Designing a minibinder against bacterial thioredoxin

The binder covers the surface around thioredoxin's active-site cysteines: a tryptophan-bearing loop, the start of the following helix, and two neighbouring loops, one of them acidic.

Target sequence: MATELNKTTFKSEIIDAKANALVDFYAPWCGPCRMMGPIIDSLAAKFPNAKIVKVNIDESPEIAEAYNVSVIPTLVFFKGGEAVNTQVGVVAEAELAKQIQEML

The starting design is a helical minibinder of 92 residues: QSVSERAKRLIREAHRKGLLPDYVTMALYSDVKFFEEMPDKEEFIRMLEENIRAAEEMMRKARDEKGDKEAEERYRLAIAVMRRMLELFKSQ

All structures and binding effects described here come from computation rather than experiment. Each mutant is made from the best design so far and compared with it.

1. Q: What does D31M, in binder helix 2, do? A: Predicted binding is reduced, so Asp31 stays. The aspartate only grazes target Trp29, Cys30, Gly31 and Pro32, and with methionine the binder cannot be placed reliably. A longer, nonpolar side chain may fit poorly so near the target's backbone.

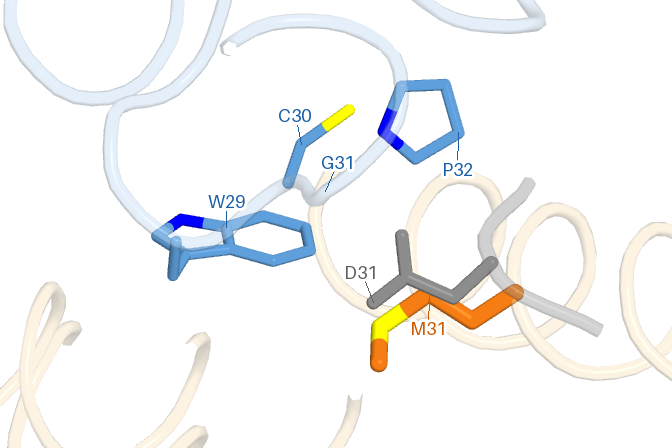
D31M is shown with the old side chain in gray, the new one in orange, and target Trp29, Cys30, Gly31 and Pro32 in blue. In every panel, a dashed line is a polar contact in that particular model; some don't hold up in repeat predictions, and the text doesn't count them.

2. Q: How does A78M, in helix 4, fare? A: It is expected to enhance affinity and is kept. Alanine had no lasting contact, whereas methionine reaches target Trp29, plausibly covering more of its ring. Binder Tyr23 also gains contact with Trp29, while binder Leu28 loses it.

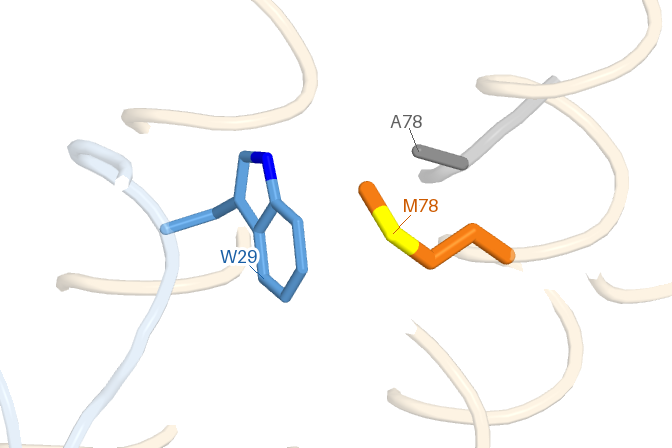
A78M is shown beside target Trp29.

3. Q: What follows from A55V, in helix 3? A: The predicted effect is negative, and Ala55 remains. Its methyl group rests against target Trp29, while the valine mutant has no dependable binding pose. A branched side chain probably crowds the ring.

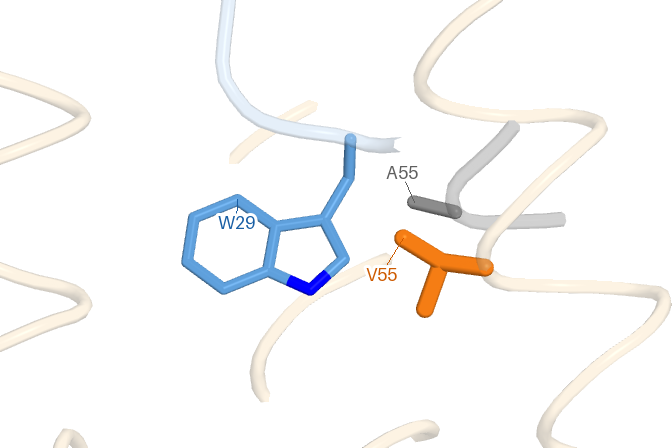
A55V is shown with target Trp29.

4. Q: What if A27G, N51M and M78S, in helices 2, 3 and 4, come together? A: The mutant is far inferior by the score and is dropped. All three original residues touched target Trp29, and binder Asn51 also hydrogen-bonded to its backbone and to target Arg34. No reliable complex emerges afterwards. Lost packing around the tryptophan is a likely cause, but no single substitution can be blamed.

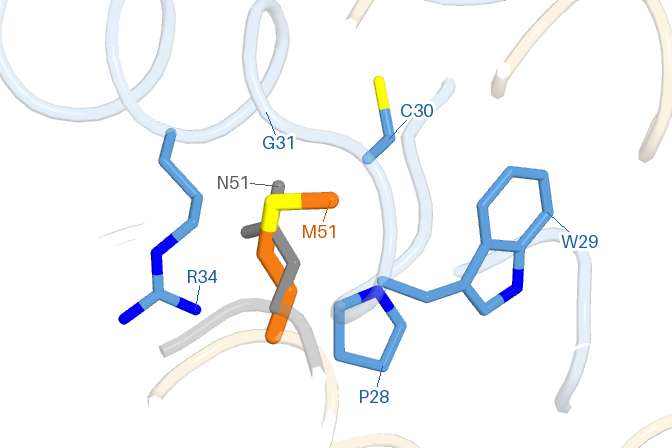
N51M is shown among target Pro28, Trp29, Cys30, Gly31 and Arg34.

5. Q: How about Y23F and A27L in helix 2, with M47I in helix 3? A: The set is predicted to be very harmful and is discarded. Binder Tyr23 hydrogen-bonded to target Asp58, binder Ala27 lay against target Trp29 and Ile72, and binder Met47 touched target Gly31. The mutant's placement is uncertain. Losing the hydroxyl or enlarging the alanine could matter, though the effects cannot be separated.

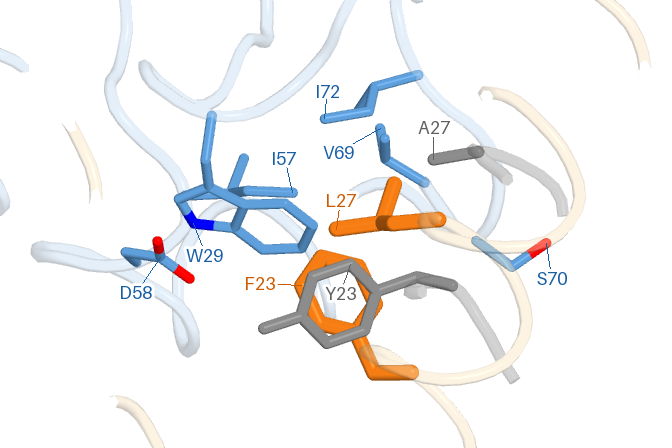
Y23F and A27L are shown near target Trp29, Ile57, Asp58, Ser70 and Ile72.

6. Q: What is the effect of M58E, in helix 3? A: Predicted binding is improved, and Glu58 is carried forward. Like methionine, it touches target Pro28, but it also puts a negative charge near target Glu59. That would normally be unfavorable, so the contacts do not explain the gain.

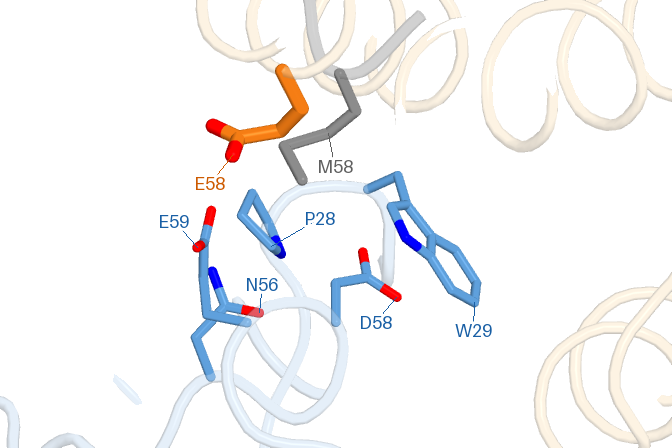
M58E is shown with target Pro28, Trp29, Asn56, Asp58 and Glu59.

7. Q: What happens with E58I at the same position? A: It is inferior by the score, so glutamate stays. Isoleucine keeps the contact with target Pro28 and removes the like-charge pairing, but binder Ala54 loses contact with target Trp29, among other shifts. This position may be ill suited to a large hydrophobic group.

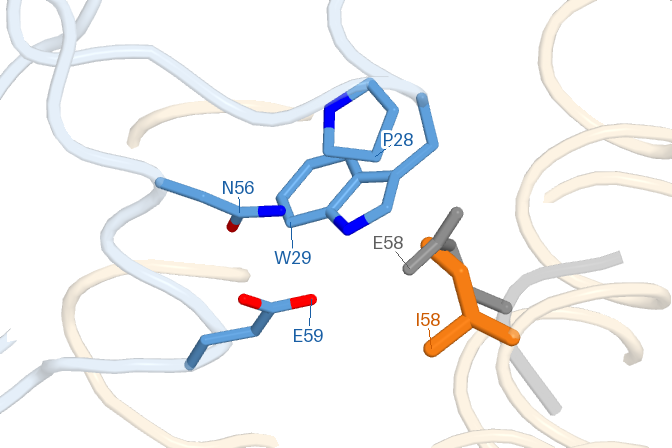
E58I is shown near target Pro28, Trp29, Asn56 and Glu59.

8. Q: How does A55V behave now that binder helix 3 carries Glu58? A: Predicted binding is sharply reduced, and alanine is retained. Once more, replacing the methyl that meets target Trp29 leaves no trustworthy pose, which suggests there is little spare room.

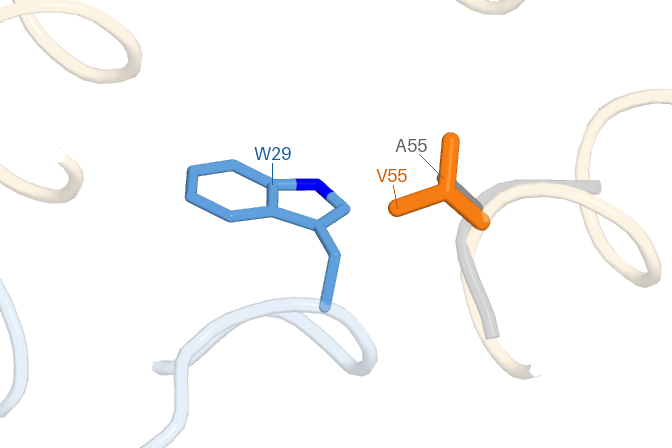
A55V is shown next to target Trp29.

9. Q: What does M78F do in helix 4? A: It is expected to reduce affinity greatly, so Met78 stays. Phenylalanine still touches target Trp29, but binder Ala55 no longer does. A rigid ring may disturb a fit to which flexible methionine can adapt.

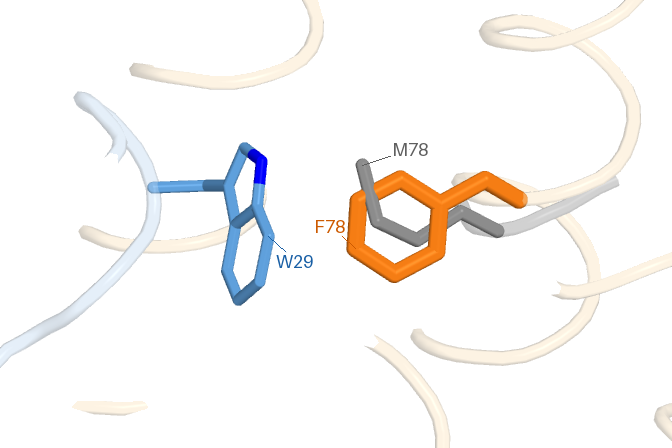
M78F is shown with target Trp29.

10. Q: And E58L, in helix 3? A: The predicted effect is negative, and Glu58 is retained. Leucine also meets target Pro28. Binder Asp31 gains a hydrogen bond to the backbone of target Gly31, but binder Ala55 parts from target Trp29. As with isoleucine, hydrophobic bulk here may unsettle the nearby packing.

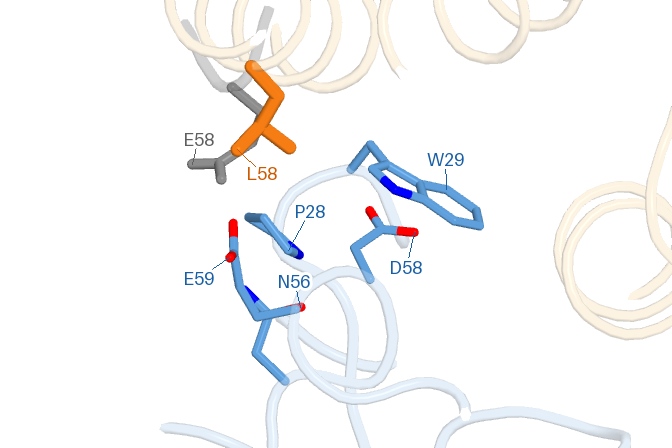
E58L is shown among target Pro28, Trp29, Asn56, Asp58 and Glu59.

11. Q: What comes of the charge reversal D22K, in helix 2? A: The mutant is superior by the score and becomes the best design so far. Aspartate scarcely reached target Ser70, whereas lysine lies against it. The longer side chain may account for the gain, since no salt bridge appears.

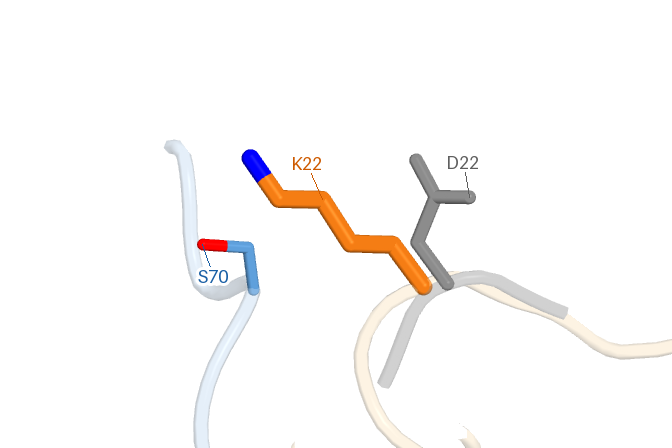
D22K is shown beside target Ser70.

12. Q: How does N51Y, in helix 3, turn out? A: It is predicted to be very harmful and is not kept. Binder Asn51 touched target Trp29 and hydrogen-bonded to target Arg34 and the Gly31 backbone. With tyrosine, no convincing pose is found, perhaps because the ring is too large for this space.

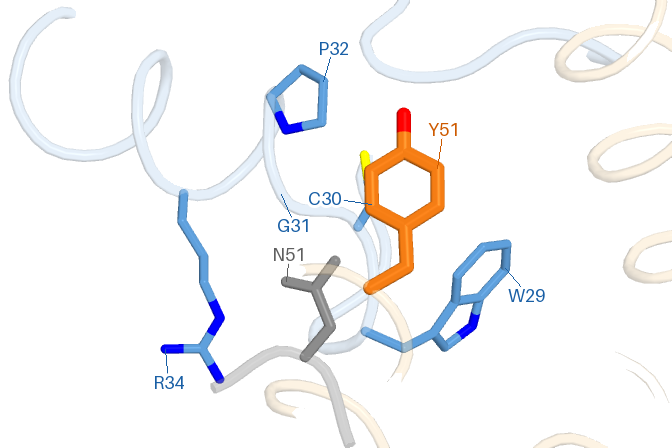
N51Y is shown with target Trp29, Cys30, Gly31, Pro32 and Arg34.

13. Q: What is the result of Y75F, in helix 4? A: Predicted binding is greatly reduced, so Tyr75 stays. Phenylalanine still rests on target Asp58 but lacks the hydroxyl that hydrogen-bonded to it. That bond therefore seems important, as a carboxylate covered by a binder generally needs a polar partner.

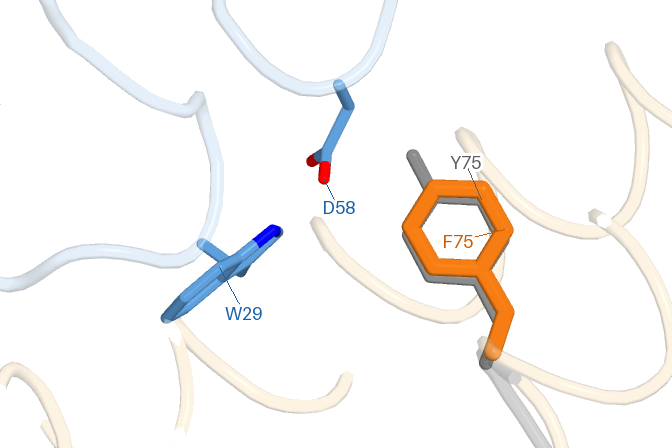
Y75F is shown near target Trp29 and Asp58.

14. Q: What about F34I, in helix 2? A: The predicted effect is positive, and Ile34 is adopted. Binder Phe34 touched the target in the starting design but has no stable contact by this stage. Isoleucine settles against target Pro32, whose nonpolar ring may be better matched by a compact, branched group.

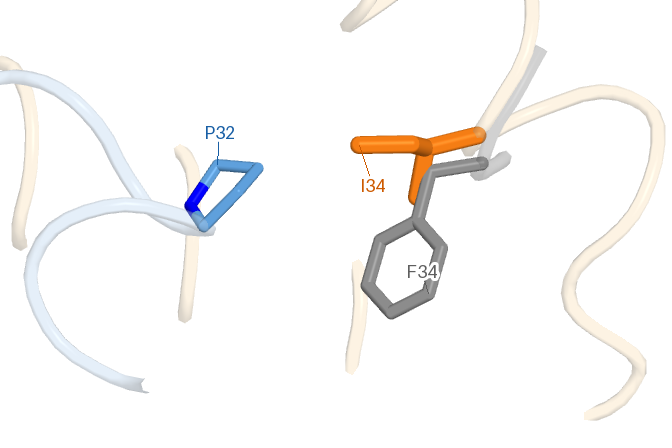
F34I is shown beside target Pro32.

15. Q: How does Y75V, in helix 4, compare? A: It is far inferior by the score, and tyrosine remains. Valine hardly reaches target Asp58, and its side chain cannot hydrogen-bond. Binder Ile34 and Met47 also lose contacts, and new hydrogen bonds elsewhere apparently do not compensate. Both substitutions at position 75 point to the value of the hydroxyl.

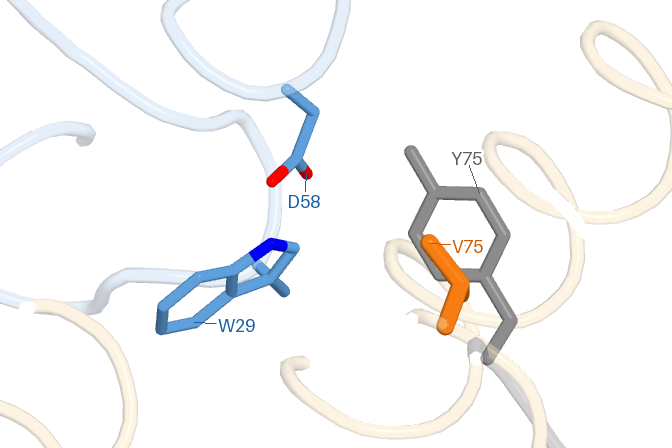
Y75V is shown with target Trp29 and Asp58.

16. Q: What happens when M47F, N51L and E58G are combined in helix 3? A: Together they are predicted to be helpful, and all are kept. Binder Phe47 lies against target Gly31, as methionine did, and against target Arg34. Binder Leu51 trades asparagine's hydrogen bonds for packing across target Trp29, Gly31 and Arg34. Binder Gly58 gives up both the contact with target Pro28 and the like charge near target Glu59. Elsewhere, binder Asp31 gains a hydrogen bond to the target's Gly31 backbone, and binder Lys22 leaves target Ser70. Broader nonpolar packing may explain the gain, but the credit belongs to the set.

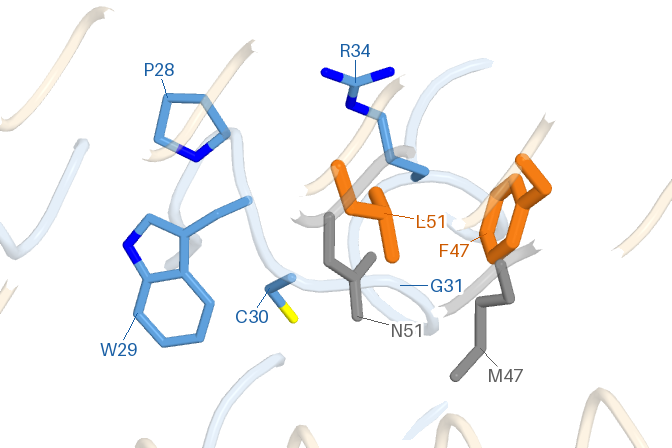
N51L and M47F are shown among target Pro28, Trp29, Cys30, Gly31 and Arg34.

17. Q: What does L51Y do in this version of helix 3? A: It is expected to reduce affinity sharply, so Leu51 stays. Tyrosine touches the same target residues, Trp29, Gly31 and Arg34, yet binder Asp31, Ile34 and Phe47 all lose their contacts with Gly31. The larger ring probably pushes its neighbours off the target.

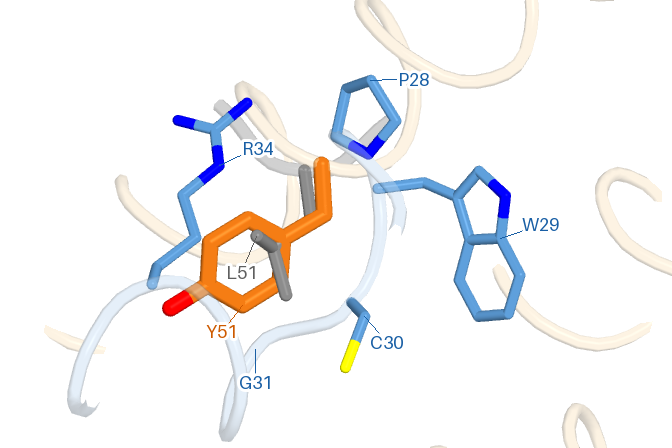
L51Y is shown with target Pro28, Trp29, Cys30, Gly31 and Arg34.

The best design overall is mutant 16, which differs from the start by D22K, F34I, M47F, N51L, M58G and A78M. It is far superior to the start by the score, and its interface is predicted with confidence.

Final sequence: QSVSERAKRLIREAHRKGLLPKYVTMALYSDVKIFEEMPDKEEFIRFLEELIRAAEEGMRKARDEKGDKEAEERYRLMIAVMRRMLELFKSQ

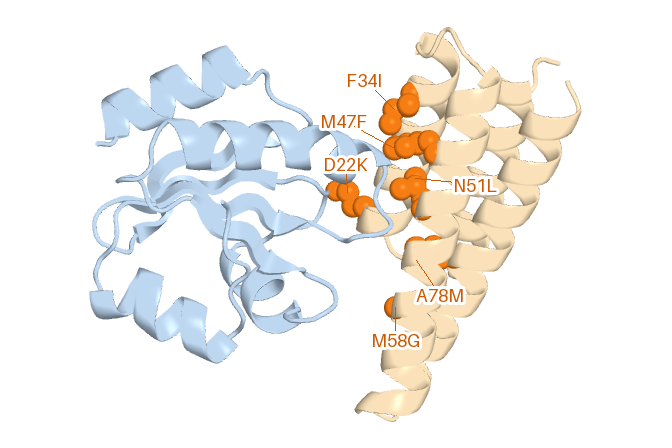
The final complex is shown with the target in pale blue, the binder in pale orange, and side chains that differ from the start as orange spheres.

The predictions favor a binder that closely surrounds target Trp29, using Tyr23, Val24, Leu51, a flexible Met78, and small alanines at 27, 54 and 55. Against the target helix bearing Gly31, Pro32 and Arg34, they favor nonpolar packing from binder Ile34 and from Phe47 and Leu51, the latter two supported only as a set with Gly58. Binder Asp31 adds a hydrogen bond to the backbone there, and binder Glu50 a salt bridge to Arg34. Target Asp58 is best met by polar partners, notably the hydroxyl of binder Tyr75, joined by Tyr23 and Arg74. Lysine is preferred to aspartate at binder position 22, although its contact does not persist.

On the binder, the predictions argue against valine at 55, tyrosine at 51, phenylalanine at 78, methionine at 31, large hydrophobic groups at 58, and removing the hydroxyl at 75.